Scientist: The target is a YHS domain-containing protein from unclassified Stappia.

Target sequence: MAVIAATLATSDARAQDFATDTMSGYALGGHDPVAYFIVRRPREGLPRHEVRWGGTIWVFVNEGNQAAFEADPEIYAPHLAGCDPVALADGFVTAGNPRVFALYETRLLLFHSEINRFLFLADPKSQITAAEENAERQGCGGR

Starting minibinder sequence: QDEEDEAKEAFIKVMREIIEAITDPELLRQAKELMEAILSSGLDGDQLERLLKKLDKILKQFKKKAKKRKKDRDEDEDEDDQ

Predicted starting complex, target first:
């Protein structure tokens, strides 16, 4: 009886993918989530600066970025668990590429393609609204 | 082949109109880079048609915003002439 309900509840684990690279196990393919906000470009982190959070492993360029993430990881983790918001708005789950990003309303967004990033930036309000409506159903986190 | 060429021609036309309507310099740069990438890499006809539908919607929104900005400027100028 309760097994079926518990199984449905565990589907949220996929929503915490955060563009994790299957080879390394690092979120964002090993890119530092804080660096996007500071230097406005993707930067690869170092294995000696790592944090386990959200079911994955995060790496950082330096101790300062690591400390910032540890203080409040949800500020820096990609919105929609790293799912492409344009694909989500269309009803599809597609992991974003850590090298194709935008900062929108203080959150990091990842896109599968530069096409999708352009489509988002041309009409961000409509796209993010539709993406967030689909996110819970599709397992792309709401946080 | 002829359908793919027609889709490419429509894409070029819509992107030029969008580029002419963009006021944000960074978005303009991305639009130009995107246009070049798509024309060089080649999307199939179905992909291009789906993209065209989204681009038509975007162009419509840009034209609506430009019309509103002109209206707001005209109203402000009339009040300032007092």
């Amino acid at each position: 009886m309760a097994v079926i309900a518990a199984t449905l509840a565990t589907s949220d684990a996929r929503a915490q993918d955060f563009a994790t690279d299957t080879m390394s196990g690092y979120a964002l393919g090993g890119h530092d989530p804080v660096a996007y906000f500071i230097v406005r470009r993707p930067r690869e982190g170092l294995p000696r600066h790592e944090v386990r959070w959200g079911g994955t492993i995060w790496v950082f360029v330096n101790e300062g970025n690591q400390a910032a993430f540890e203080a409040d990881p949800e500020i820096y983790a990609p919105h929609l668990a790293g799912c492409d918001p344009v694909a989500l708005a269309d009803g599809f789950v597609t992991a974003g590429n850590p090298r194709v990003f935008a900062l929108y309303e203080t959150r990091l967004l990842l896109f599968h393609s530069e096409i999708n990033r352009f489509l988002f930036l041309a009409d961000p309000k409509s796209q993010i609204t539709a993406a967030e409506e689909n996110a819970e159903r599709q397992g792309c986190g709401g946080r | 082949q002829d359908e793919e060429d027609e889709a490419k021609e429509a894409f070029i036309k819509v992107m030029r109109e969008i580029i002419e309507a963009i006021t944000d310099p960074e978005l303009l740069r991305q639009a130009k880079e995107l246009m070049e990438a798509i024309l060089s890499s080649g999307l199939d006809g179905d992909q291009l048609e789906r993209l065209l539908k989204k681009l038509d919607k975007i162009l419509k929104q840009f034209k609506k915003k430009a019309k509103k900005r002109k209206k707001d400027r005209d109203e402000d100028e009339d009040e300032d002439d007092q």

Colleague: Every structure and outcome here is a computed prediction, not a measurement.

Scientist: The binder's Ile18, in helix 1, only grazes the target's Phe118. Is p.Ile18Tyr likely to make the binder stickier?

Colleague: No, likely far less sticky. No reliable bound arrangement emerges, so there are no new contacts to interpret. The larger, more polar ring may fit poorly here.

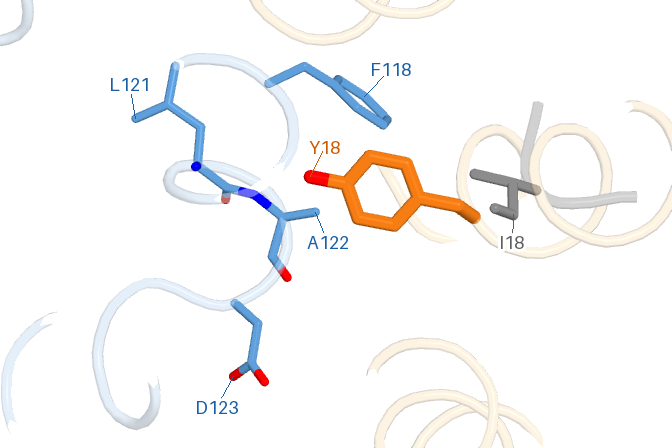
The p.Ile18Tyr variant laid onto the earlier pose, with the old side chain gray, the new one orange, and target Phe118, Leu121, Ala122 and Asp123 blue. Dashes in these pictures mark polar contacts in a single prediction; some don't hold up in repeat predictions, and the text doesn't count them.

Scientist: Back to the starting design, with Ile18 at the edge of Phe118. Does p.Ile18Trp leave the predicted affinity intact?

Colleague: No, it drops sharply, again without a trustworthy pose. Both aromatic replacements fail, which suggests that isoleucine's shape matters more than its faint target contact implies.

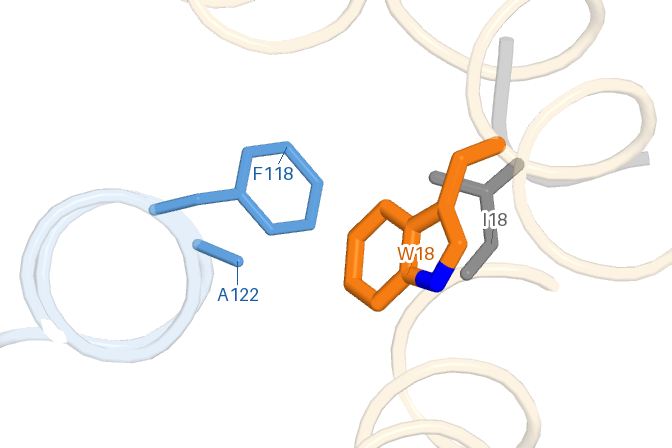
The p.Ile18Trp substitution with target Phe118 and Ala122.

Scientist: Binder Leu34, in helix 2, rests against target Ile115 and Phe118, while Asp80, in helix 3, has no lasting contact. Rate p.Leu34Ala + p.Asp80Leu: helps, hurts, or neutral?

Colleague: It helps greatly in the prediction, and becomes the best design so far. Ala34 keeps the Ile115 contact, and Leu80 makes no steady one. Binder Gln30 now hydrogen-bonds to target Arg117 and lies against it and Leu121. A smaller residue at 34 may let helix 2 settle closer, though the two substitutions are not tested separately.

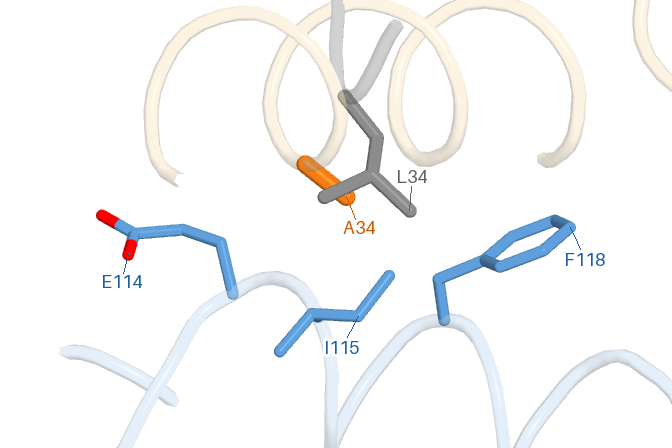
The p.Leu34Ala substitution with target Glu114, Ile115 and Phe118.

Scientist: In that design, binder Ala34 touches target Ile115, and Lys54 in helix 3 forms a salt bridge with target Asp90 and leans on Leu119. Predicted gain, loss or no change from p.Ala34Arg + p.Lys54Pro?

Colleague: A large loss, with no dependable pose. Arginine brings bulk and charge to a hydrophobic spot, while proline cannot form the salt bridge and tends to break helices. Either could be responsible.

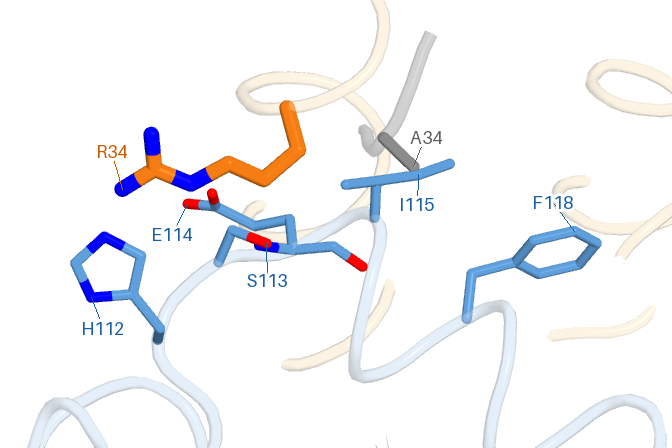
The p.Ala34Arg substitution laid onto the earlier pose, near target Glu114, Ile115 and Phe118.

Scientist: Binder Ala31, in helix 2, sits against target Phe118. Is p.Ala31Val likely to make the binder stickier?

Colleague: No, likely much less sticky. Val31 reaches Leu121 as well as Phe118, but the binder shifts. Its Leu27 leaves Phe118 and its Gln30 leaves Arg117, and new contacts, including a salt bridge from binder Glu26 to target Arg40, do not compensate. There seems to be too little room for a branched side chain.

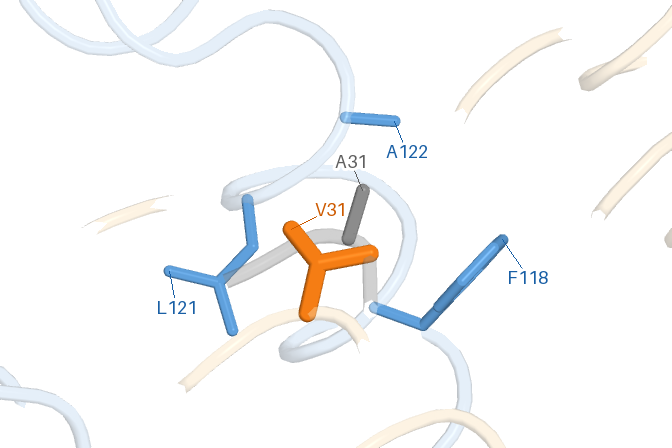
The p.Ala31Val substitution, with the old binder laid onto the new pose, beside target Phe118, Leu121 and Ala122.

Scientist: Binder Ala34 contacts only target Ile115. Does p.Ala34Phe leave the predicted affinity intact?

Colleague: No, it falls steeply. The ring touches Ile115, Phe118 and Leu119, yet binder Gln30 loses its hold on target Arg117 and Leu121. Those are the contacts that appeared when Leu34 became alanine, supporting the idea that bulk here props helix 2 away from the target.

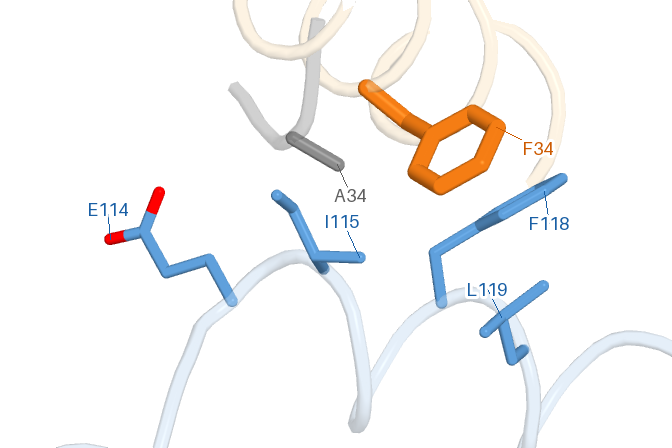
The p.Ala34Phe substitution with target Glu114, Ile115, Phe118 and Leu119.

Scientist: Binder Gln30, in helix 2, hydrogen-bonds to target Arg117 and lies along it and Leu121. How do the predictions rate p.Gln30Arg?

Colleague: It helps, and this is now the best design so far. Arg30 still lies against both residues, but trades the hydrogen bond for a positive charge near Arg117, which would normally be unfavorable. Elsewhere, binder Leu27 reaches target Ala122, Ala34 meets Phe118, and Gln61 hydrogen-bonds to target Asp123. The benefit may come from this broader fit, since the local contacts do not explain it.

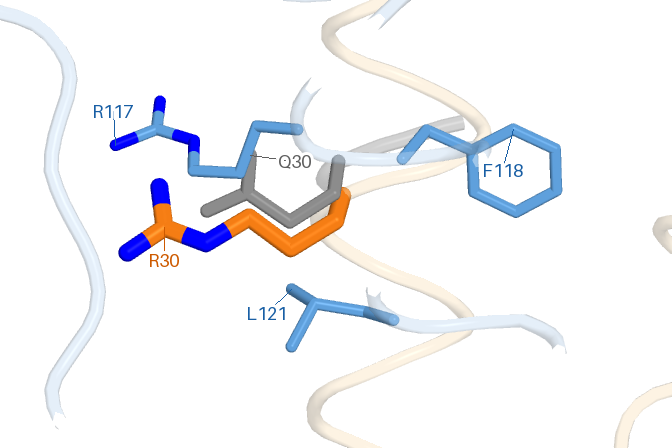
The p.Gln30Arg substitution with target Arg117, Phe118 and Leu121.

Scientist: So binder Arg30 now rests on target Arg117 and Leu121. Gain, loss or no change from p.Arg30Ala?

Colleague: Essentially no change is predicted, so Arg30 stays. Ala30 touches Phe118 instead, as do binder Met15 and Ile18. Relief from the like charge and extra packing may offset the lost contacts. Arginine itself appears dispensable.

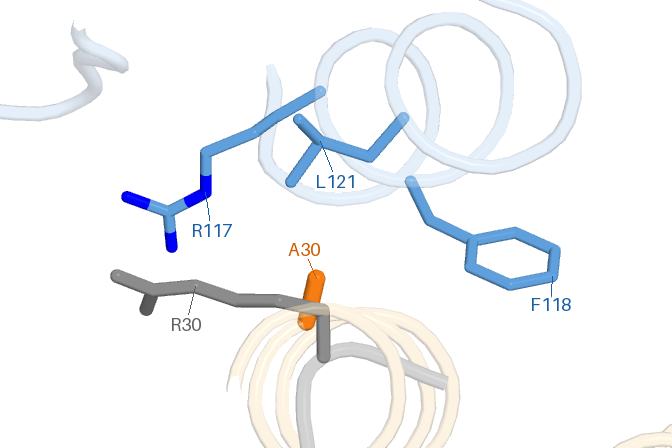
The p.Arg30Ala substitution with target Arg117, Phe118 and Leu121.

Scientist: Binder Ile18 still just brushes target Phe118. Is p.Ile18Ala likely to make the binder stickier?

Colleague: No, likely far less sticky, and no convincing pose is found. Shrinking this residue is as damaging as enlarging it. Isoleucine may brace the binder's own helices near Phe118, though the target contacts cannot establish that.

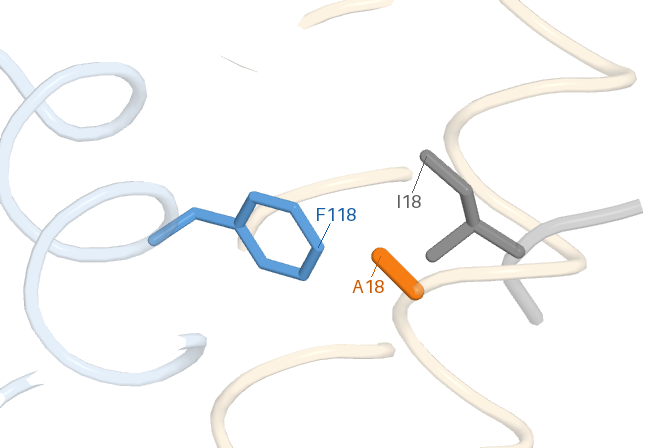
The p.Ile18Ala substitution with target Phe118.

Scientist: Neither Lys65 nor Asp81, in the binder's helix 3, touches the target consistently. Does p.Lys65Arg + p.Asp81Arg leave the predicted affinity intact?

Colleague: Yes, it is about the same, and the pair is not kept. Arg65 hydrogen-bonds to the backbone of target Ala122, while Arg81 finds no stable partner. An exposed hydrogen bond probably adds little because water competes for it.

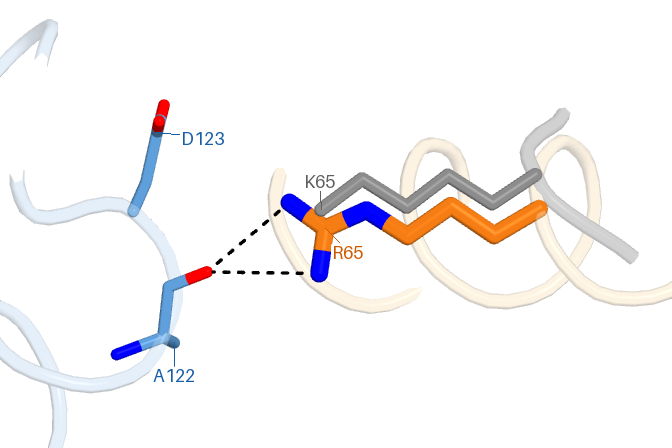
The p.Lys65Arg substitution with target Ala122 and Asp123.

Scientist: Binder Ala31 meets target Phe118, and Leu51 in helix 3 covers target Ile115 and Leu119. Rate p.Ala31Val + p.Leu51Gln: helps, hurts, or neutral?

Colleague: It is predicted to hurt badly. Val31 again adds Leu121, the pose moves, and binder Leu27 comes off target Phe118 and Ala122. Gln51 keeps leucine's partners, although an amide suits them less well. Valine alone is already very harmful, so glutamine's share is unclear.

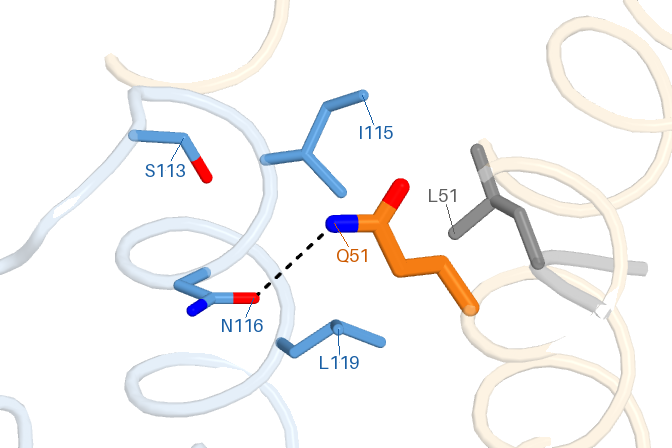
The p.Leu51Gln substitution with target Ser113, Ile115, Asn116 and Leu119.

Scientist: Binder Leu27, in helix 2, nestles against target Phe118, Leu121 and Ala122, with Leu51 on Ile115 and Leu119. Gain, loss or no change from p.Leu27Tyr + p.Leu51Ile?

Colleague: A large predicted loss. Tyr27 keeps the same neighbors, but Ile51 no longer reaches Leu119, and the bond from binder Gln61 to target Asp123 disappears. Tyrosine's bulk or isoleucine's branching near the backbone could spoil the fit, and the pairing leaves open which.

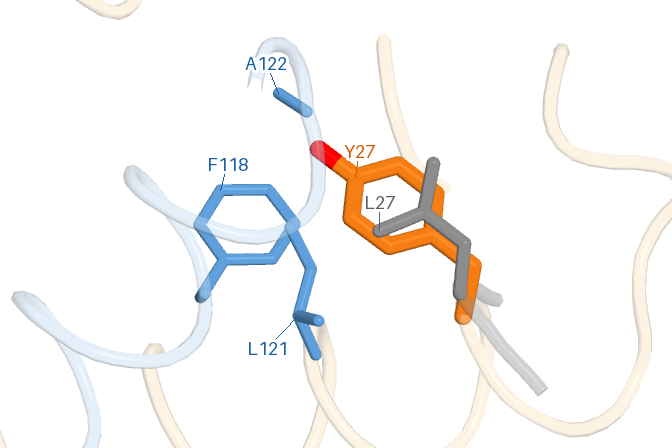
The p.Leu27Tyr substitution with target Phe118, Leu121 and Ala122.

Scientist: Binder Ile58, in helix 3, lies over target Leu119 and Ala122, and Ala31 is against Phe118. Is p.Ala31Met + p.Ile58Tyr likely to make the binder stickier?

Colleague: No, likely much less sticky, with no credible placement on the target. Both substitutions enlarge residues already in contact, so crowding is plausible, but neither can be singled out.

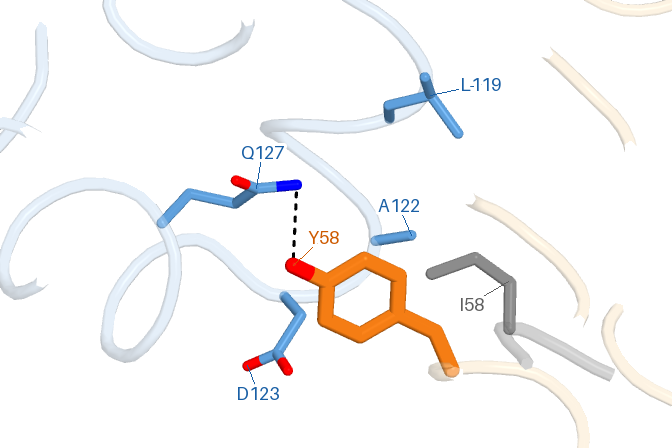
The p.Ile58Tyr substitution with target Leu119, Ala122, Asp123 and Gln127.

Scientist: Binder Arg30 flanks target Arg117 and Leu121, and Lys65 has no regular partner. Does p.Arg30Phe + p.Lys65Trp leave the predicted affinity intact?

Colleague: Yes, roughly intact, so the best design so far stands. Phe30 covers the same residues without the charge, and Trp65 makes no lasting contact. Binder Ile18 gains target Phe118, while Ala34 loses it and Leu27 loses Ala122. Position 30 seems open enough to accept very different sizes.

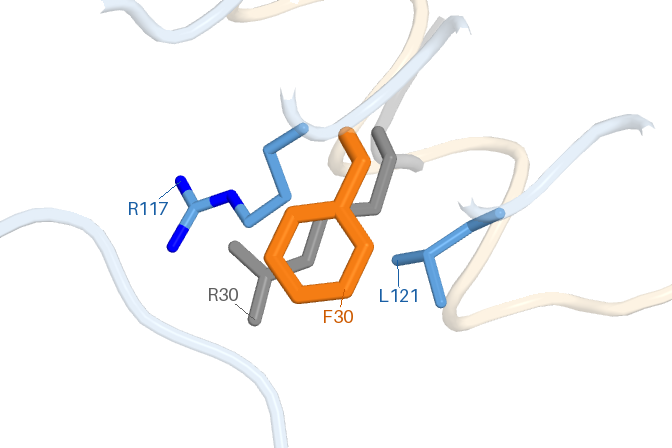
The p.Arg30Phe substitution with target Arg117 and Leu121.

Scientist: Thr23, in a binder loop, has no steady contact with the target. How do the predictions rate p.Thr23Ala?

Colleague: Neutral, and it is not carried forward. Ala23 also stays clear of the target, which probably explains why losing the hydroxyl matters so little.

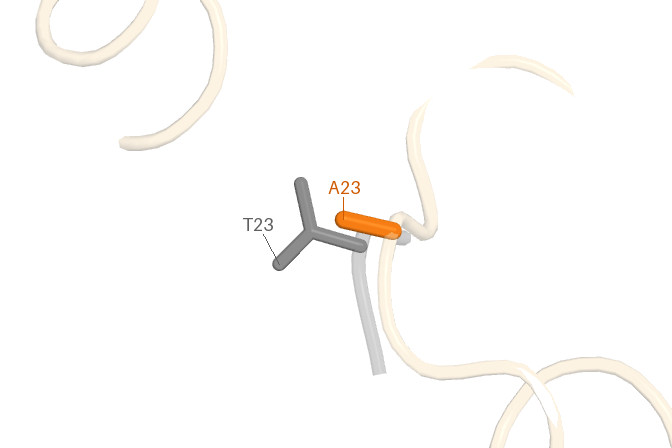
The p.Thr23Ala substitution, with no target residue close enough to be drawn.

Scientist: Binder Arg30 touches target Arg117 and Leu121, whereas Glu75 in helix 3 engages nothing consistently. Predicted gain, loss or no change from p.Arg30Ala + p.Glu75Asp?

Colleague: No real change, so neither is adopted. Binder Ala30, Met15 and Ile18 again meet target Phe118, while the bond from Gln61 to target Asp123 is lost. Asp75 keeps the charge and stays unengaged. The result matches p.Arg30Ala alone, suggesting that this hydrogen bond is not essential.

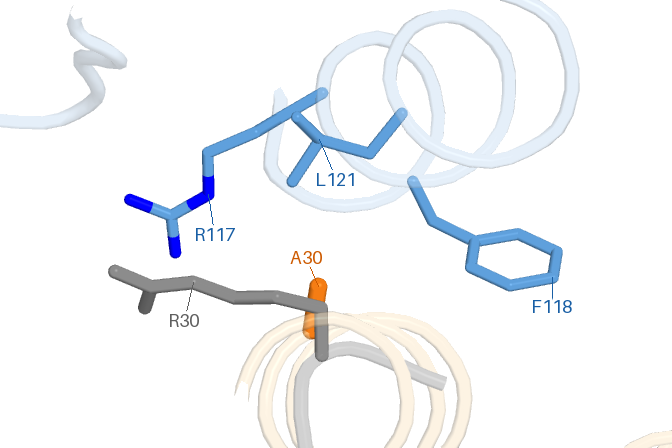
The p.Arg30Ala substitution with target Arg117, Phe118 and Leu121.

Scientist: Binder Met15, in helix 1, makes only glancing contact with target Phe118. Is p.Met15Glu likely to make the binder stickier?

Colleague: No, likely far less sticky. Glu15 has no steady target contact, binder Met35 picks up Phe118, and Ala34 loses target Ile115. A charge beside this hydrophobic patch may be costly to bury, or may disturb the binder's own packing.

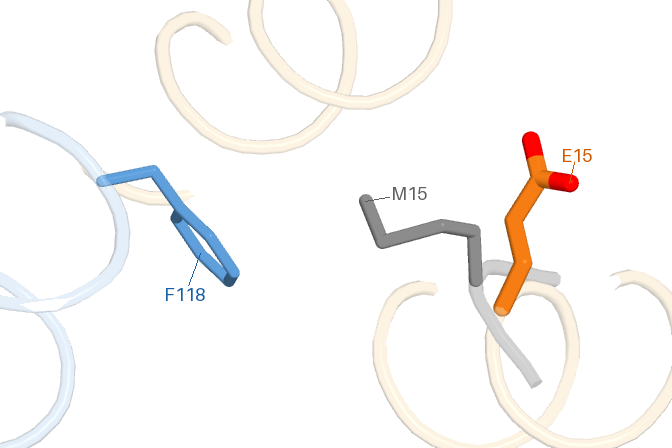
The p.Met15Glu substitution with target Phe118.

Scientist: Which design is best overall?

Colleague: The one carrying p.Gln30Arg + p.Leu34Ala + p.Asp80Leu. It is predicted to bind far better than the start, with a confidently modelled interface.

Final sequence: QDEEDEAKEAFIKVMREIIEAITDPELLRRAKEAMEAILSSGLDGDQLERLLKKLDKILKQFKKKAKKRKKDRDEDEDELDQ

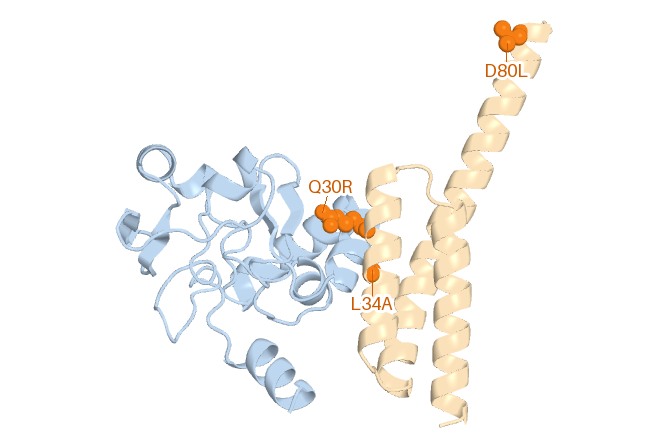
The whole final complex, with the target pale blue, the binder pale orange and the side chains that differ from the start as orange spheres.

Scientist: What does this target want from a binder?

Colleague: The predictions favor a close, nonpolar fit over the target's helical patch of Ile115, Phe118, Leu119, Leu121 and Ala122. On the binder, that means alanines at 31 and 34, where the helices seem to approach tightly, surrounded by the aliphatic Leu27, Ile38, Leu51 and Ile58. The case for those four is less direct, since none is changed alone. Ile18 and Met15 are worth keeping despite their slight contacts.

Around the rim, the modelled salt bridges join binder Lys54 to target Asp90 and binder Glu33 to target Arg117. Position 30 does better with arginine than glutamine but tolerates alanine or phenylalanine, and the changes tried at 23, 65, 75 and 81 make little difference.

The predictions argue against bulk at 31 or 34, aromatics or alanine at 18, and a negative charge at 15. Proline within a contact helix is also a risk on general grounds. Here, a side chain that reaches more of the target can still lower predicted affinity, apparently by unseating its neighbors.